# Recognizing a strand and a mixed surface on RNA pyrophosphohydrolase

The site on this RNA pyrophosphohydrolase from Acidimicrobiales poses several chemical problems at once. A strand offers backbone groups for hydrogen bonding, aromatic and aliphatic side chains offer nonpolar surface, and charged residues lie among them. A binder has to shed water from the greasy parts without stranding a polar group.

Target sequence: MIPACCQLGTLDNVAATFRAGVIIVVEHSDGSVLSCERGDIAGAWQLPQGGIDEGETPVAAAWRELEEETGLTSAEVQLSACSDDWTLYELPQGHGLGRHLGQAHRWFRFVVTHDSIQPTVDGNEFVNWSWMRPSDLVDVVAEFRRAGYEAMLLNDDGWHDV

Starting minibinder, 91 residues: MKKLSFDPLNKGGSIAKGINIGYLQLTPPEEPNPRKASPEERKKRFEVVRLLLLKLEELQAEEDEEKQKEIVEEMNEIAEEKGYTAKSPPP

In silico complex, binder last:
Amino acid sequence: MIPACCQLGTLDNVAATFRAGVIIVVEHSDGSVLSCERGDIAGAWQLPQGGIDEGETPVAAAWRELEEETGLTSAEVQLSACSDDWTLYELPQGHGLGRHLGQAHRWFRFVVTHDSIQPTVDGNEFVNWSWMRPSDLVDVVAEFRRAGYEAMLLNDDGWHDV
Amino acid sequence: MKKLSFDPLNKGGSIAKGINIGYLQLTPPEEPNPRKASPEERKKRFEVVRLLLLKLEELQAEEDEEKQKEIVEEMNEIAEEKGYTAKSPPP
């Protein structure tokens, strides 16, 4: 049974709702990470990410979102690490039609099995991809994403090997 | 979409069946607008959300019904210690 405090929140009562999801780090052999440009905001780069579906584990969601967003599968990458914890942020007011106060993510790191991997973005949510140095990506992501990106991309703290 | 998301409260089945980690809703006991929360309340809320998500992962992996009940009790304790209480809103 889900605790009553978690169940009594309703949209009518201005509940604080967090969408739980996963963030995907695909690491090239040179240490750069696979980054995607948003289709709705030119020049807005971020890592692939998506929500966790009903009944889905975070690791299963990571594999599903990886393939949906980049076309990559276990033929091209190997899961190497997961975050120890969740990272959270609040969304700017009006973002995502105001359905959620914020987002929480588990992070999954994959390493490429060979350097010639060719991702395929979906062409709608993401329109381009690039290998970016982690520090460059941190500098260009939307401000509300930056603290989590700094924490997870600029050092090895907070990860455990799989 | 249900406000509690999926039917995790199916009274006839295992608690772990249908667990949807993807949504976590907190009803703040005294804050009618969560975007007007103080910085201290926002920090407390993040801590609660983080801890509850960790427990939901434990719950999702647990197959023993008695241990599942223990995890749910721990989640209630986490929420209560941070000032969230079970209040029934008007129907």

The starting design lays its first strand along target residues A16 to A20 and its first helix across target F18, W86, L88 and E90. All structures and binding effects here come from computation, not experiment. Each mutant is built on the current lead, the best design so far, and compared with it. Residues belong to the binder unless marked as the target's.

## R50K and N76I

R50, in the first helix, packs against target D85 and L88 and forms a salt bridge with the aspartate. N76, in the second helix, has no steady contact. The predicted verdict on this mutant is detrimental. The pose shifts, and K50 keeps target L88 but loses the bridge. Lysine preserves the charge, but perhaps not the reach and hydrogen-bonding geometry of arginine.

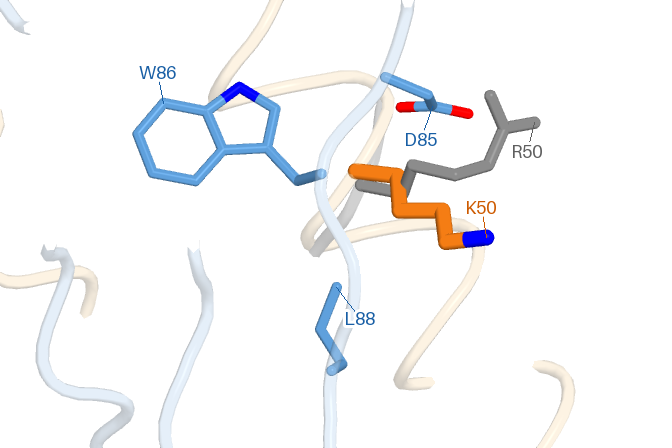
R50K beside target D85, W86 and L88, with the old side chain gray, the new one orange and target residues blue. Throughout, dashed lines are the polar contacts of just the one model drawn; only those that persist from model to model count as bonds in the text.

## F46W and K87L

F46 lies on target F18, L88, Y89 and E90, while K87 makes no lasting contact. Predicted binding holds. W46 keeps the same neighbors and adds a hydrogen bond to target E90, though Y23 leaves target R19 as the pose moves. The patch appears to accept either aromatic ring. The starting design remains the lead.

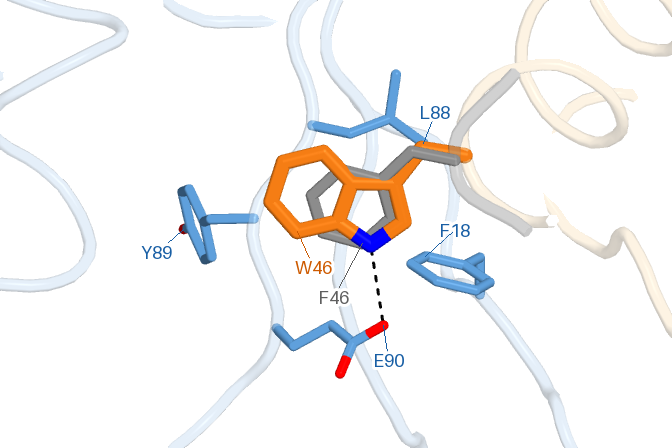
F46W with target F18, L88, Y89 and E90.

## N20D, L24A and K87F

Loop residue N20 rests on target E54, L24 pairs its backbone with target F18, and K87 is free of the target. There is reason to expect binding that is neither stronger nor weaker. Yet the strand pairing rearranges: A24 disengages, G22 loses target A20, and I21 now bonds to the backbone of target A16. The new pairing may compensate for the old. The changes are not kept.

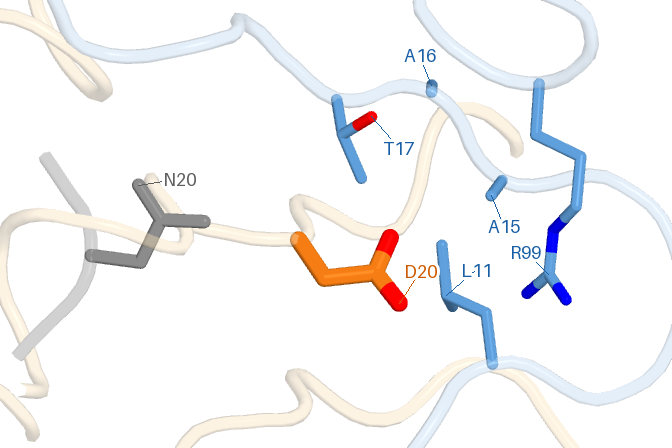
N20D, with the old binder laid onto the new pose, near target A15, A16 and T17.

## R42E and L53I

In the first helix, R42 forms a salt bridge with target E90 and L53 packs on target W86. The computed verdict is strongly detrimental. I53 still meets the tryptophan, but E42 puts a negative charge beside target E90, and I21, R35 and R45 lose some packing. Repulsion is the likeliest cause, although the branched isoleucine may also suit the helix less well.

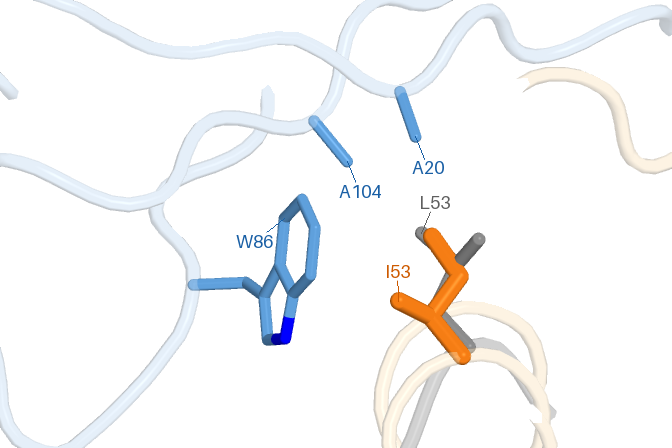
L53I with target A20, W86 and A104.

## K3E and R35F

K3 has no steady partner. R35, in a loop, hydrogen-bonds to the backbone of target L91 and lies against target Q93 and L101. Modelled binding is about the same. F35 retains only target L101, suggesting that nonpolar packing can stand in for the polar contact here. The lead is unchanged.

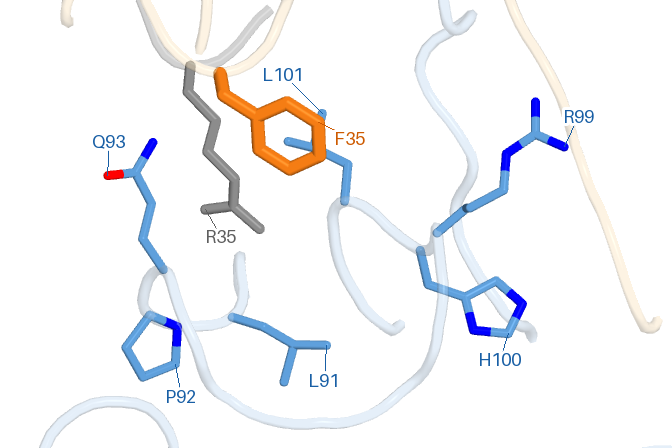
R35F with target L91, Q93, H100 and L101.

## R50F and Q60E

R50 bridges to target D85, and Q60, further along the helix, hydrogen-bonds to the backbone of target E56 and packs on target T57. This mutant is expected to bind far more weakly. Its pose is too uncertain for contacts to be read. Phenylalanine cannot form a salt bridge, and glutamate cannot donate to a backbone carbonyl, so both changes are plausible liabilities.

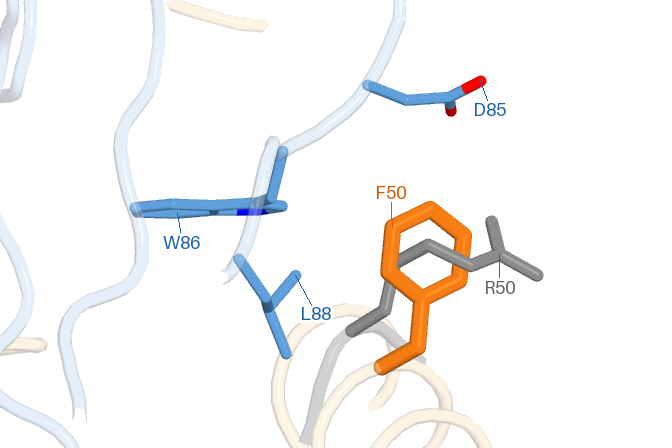
R50F with target D85, W86 and L88.

## I21V, L26M and N33T

I21 packs from its loop onto target P58 and W86, L26 pairs with the backbone of target A16, and N33 has no steady contact. The prediction judges the combination detrimental. M26 preserves the pairing and T33 gains a backbone hydrogen bond to target N13, but V21 moves over to target I52. Valine may be too short for the original patch, though packing lost at P34, R35 and R45 could also contribute.

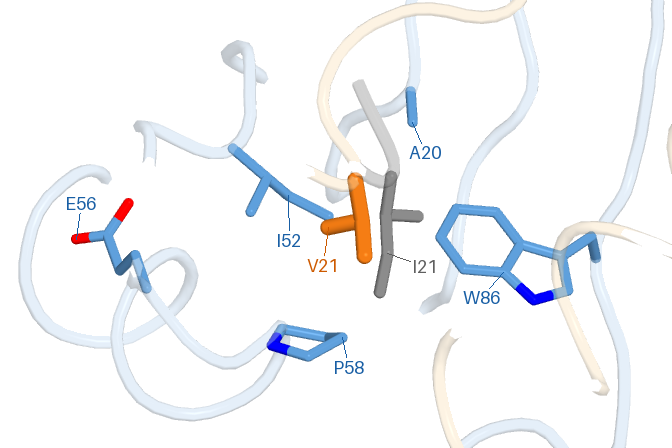
I21V with target I52, P58 and W86.

## K3M and R50F

K3 stays clear of the target, whereas R50 engages target D85 and L88. Predicted binding worsens. F50 touches the aspartate without balancing its charge, and L54 slips off target W86. Every mutant that replaces R50 fares worse, which points to the arginine's salt bridge, although none changes this position alone.

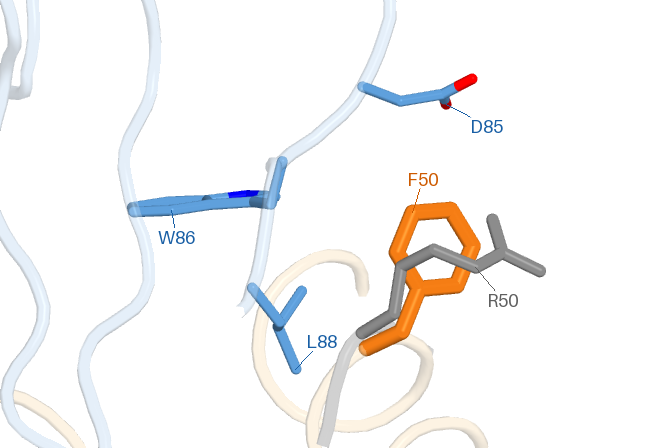
R50F in this mutant, with target D85, W86 and L88.

## L24I, L26F and A79V

L24 and L26 make backbone hydrogen bonds with target F18 and A16, while A79, in the second helix, has no steady contact. Little difference in binding is expected. Both pairings lapse in a shifted pose, but I24 finds target C6, and V79 finds target P3 and C5. Nonpolar contact near the target's N-terminus may offset the loss. The lead stays as it is.

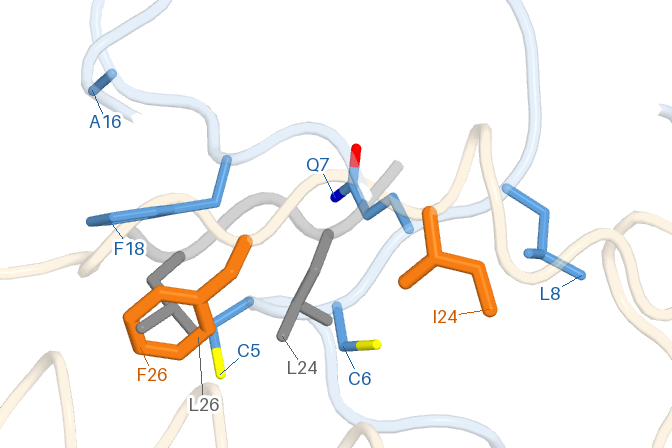
L24I and L26F with target C5, C6, A16 and F18.

## K11L and G18H

Both positions lie in loops, with K11 making no steady contact and G18 just grazing target E54. The computed effect is inconsequential. Neither new side chain settles on the target, which probably explains the indifference, and neither is retained.

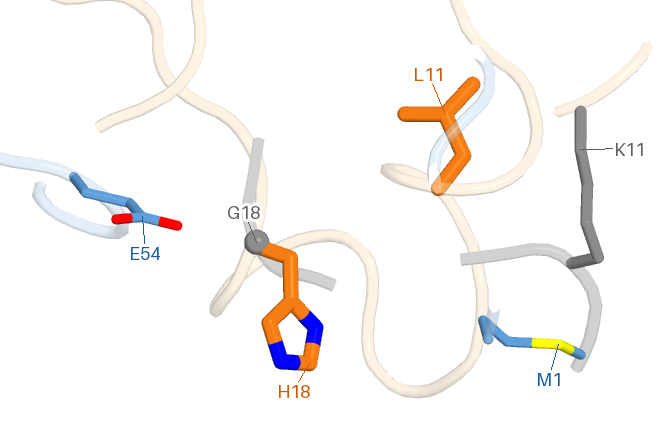
G18H and K11L with target M1 and E54.

## L9F and E57L

L9 has no regular partner. E57, in the first helix, packs on target P58 and W86, hydrogen-bonds to that tryptophan and forms a salt bridge with target R106. Modelled binding worsens. F9 remains unengaged, while L57 touches the same target residues with no polar bonds. Filling the space seems insufficient where an indole NH and an arginine call for an acceptor.

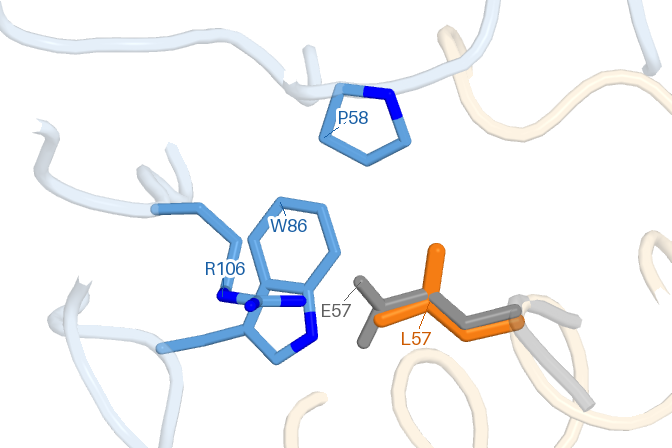
E57L with target P58, W86 and R106.

## E57N, L59S and Q60M

E57 bonds to target W86 and R106, L59 is out of steady contact, and Q60 bonds to the backbone of target E56. There is reason to expect much weaker binding. N57 hydrogen-bonds to both of glutamate's partners but offers no charge, and M60 trades its hydrogen bond for packing on target P58. The pose moves, undoing L24's strand pairing. The lost salt bridge and backbone bonds probably outweigh new contacts from F6, P8 and N10.

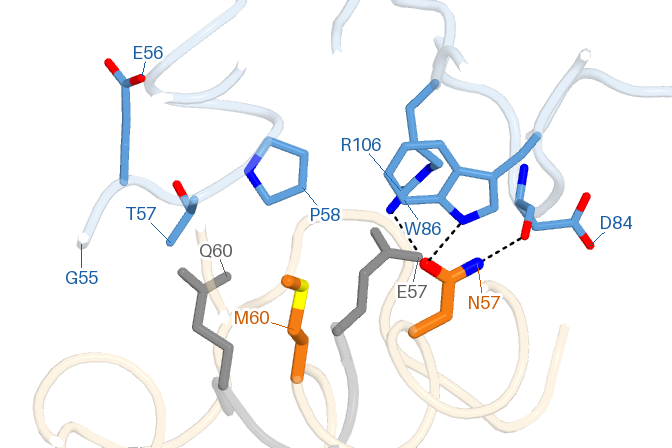
E57N and Q60M with target E56, T57, P58, W86 and R106.

## D7M, V49A and D64S

D7 and D64 are loop residues without steady contacts, and V49 packs from the first helix onto target F18 and L88. The predicted verdict is beneficial, and this mutant becomes the current lead. A49 touches only the phenylalanine, and L54 gains target D85 as the pose adjusts. A smaller side chain may let the helix seat better. Removing the aspartates could also help near an acidic surface, and these effects cannot be separated.

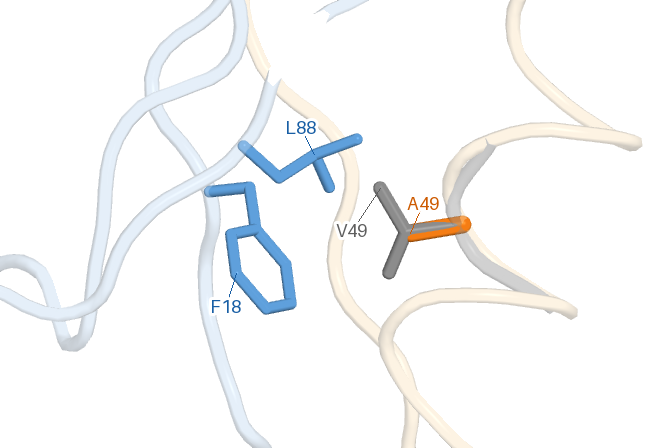
V49A with target F18 and L88.

## P28S and E77K

Neither P28, just past the first strand, nor E77, in the second helix, holds a steady contact. Predicted binding improves, and both changes join the lead. S28 only brushes target N13 and K77 stays unengaged, but the strand gains contacts: Y23 hydrogen-bonds to target R19, Q25 packs on target T17, and T27 on target A15. Releasing proline's constraint may let the strand lie closer, though the charge reversal may share the credit.

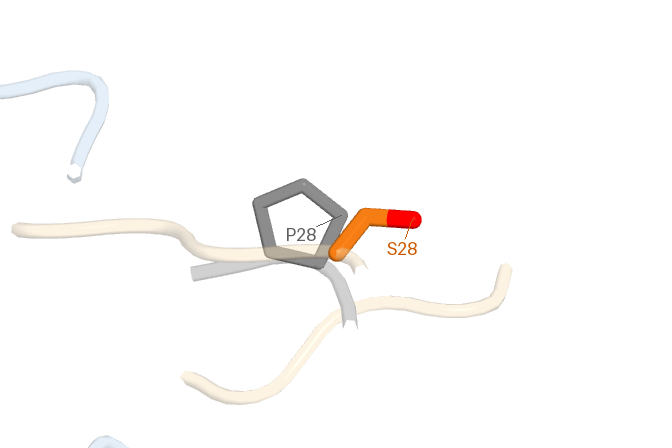
P28S, with the old binder laid onto the new pose and no target residue near enough to draw.

## L54A, Q60M and S88A

L54 packs on target W86, Q60 bonds to the backbone of target E56, and S88 has no steady contact. Binding is expected to be far weaker. A54 scarcely reaches the tryptophan, and M60 lies along target G55, E56 and T57 without a hydrogen bond. Y23 also loses its bond to target R19. Exposing the ring and removing a donor may both be costly.

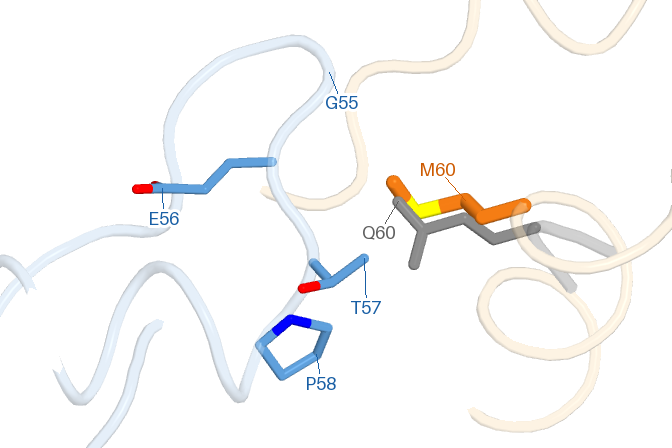
Q60M with target G55, E56, T57 and P58.

## L4M, G18D and P29A

Of these loop residues, L4 grazes target G55 and T57, G18 has no steady contact, and P29 brushes target N13. The modelled effect is negligible, and the lead stands. None of the replacements engages the target, and T27 leaves target A15. These contacts seem too peripheral to matter much.

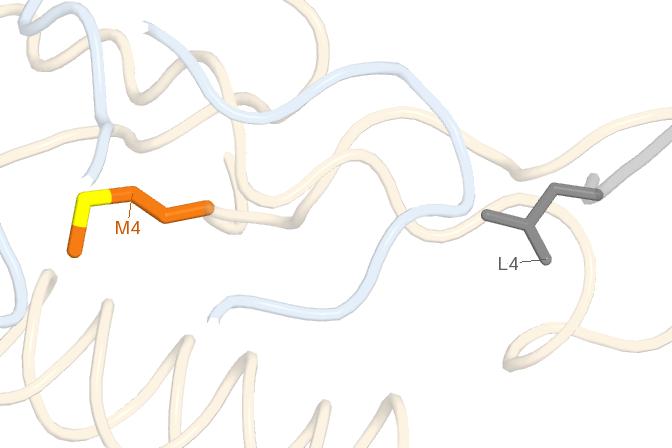
L4M, with the old binder laid onto the new pose and no target residue near enough to draw.

## A49Q and L54F

A49 rests on target F18 and L54 on target W86. Predicted binding worsens sharply. Q49 extends to target L88, and F54 spreads over target D84, D85 and W86, but the pose shifts and G22 and Y23 lose their hydrogen bonds to target R19 and A20. Added bulk under the helix may pry the neighboring strand out of place.

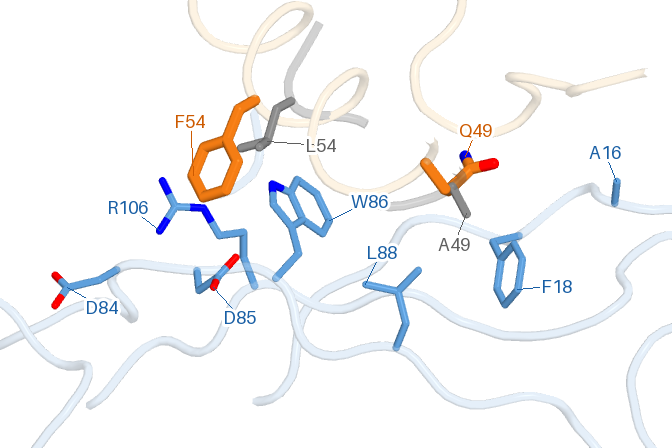
L54F and A49Q with target F18, D84, D85, W86 and L88.

## What the target asks of a binder

The best design carries D7M, P28S, V49A, D64S and E77K. Its interface is modelled with confidence, and it is predicted to bind far better than the starting design.

Final sequence: MKKLSFMPLNKGGSIAKGINIGYLQLTSPEEPNPRKASPEERKKRFEVARLLLLKLEELQAEESEEKQKEIVEEMNKIAEEKGYTAKSPPP

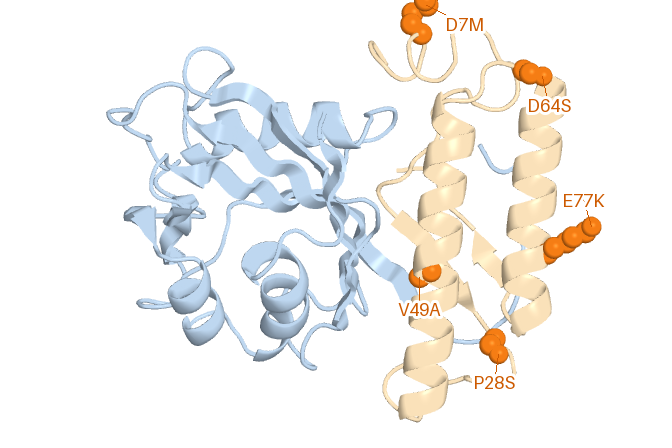
The final complex, with the target pale blue, the binder pale orange and side chains that differ from the start as orange spheres.

The predictions favor a strand paired through G22, L24 and L26 with target A20, F18 and A16, supported by Y23 and Q25, although shifted arrangements can fare about as well. They also favor a helix that answers each charge: arginines at 42 and 45 for target E90, arginine at 50 for target D85, and glutamate at 57 for target R106 and W86. Glutamine at 60 supplies a hydrogen bond to the target backbone.

Between these polar anchors, the predicted preference is for nonpolar groups of the right size: an aromatic ring at 46, a small residue at 49, and isoleucine at 21 with leucines at 53 and 54 around target W86. Position 35 and several outlying loop positions appear tolerant.

Because every mutant combines changes, these assignments remain inferences. The predictions argue against placing an acid beside target E90, giving up the salt bridges or Q60's hydrogen bond for mere packing, trimming the cover over target W86, and crowding the underside of the helix.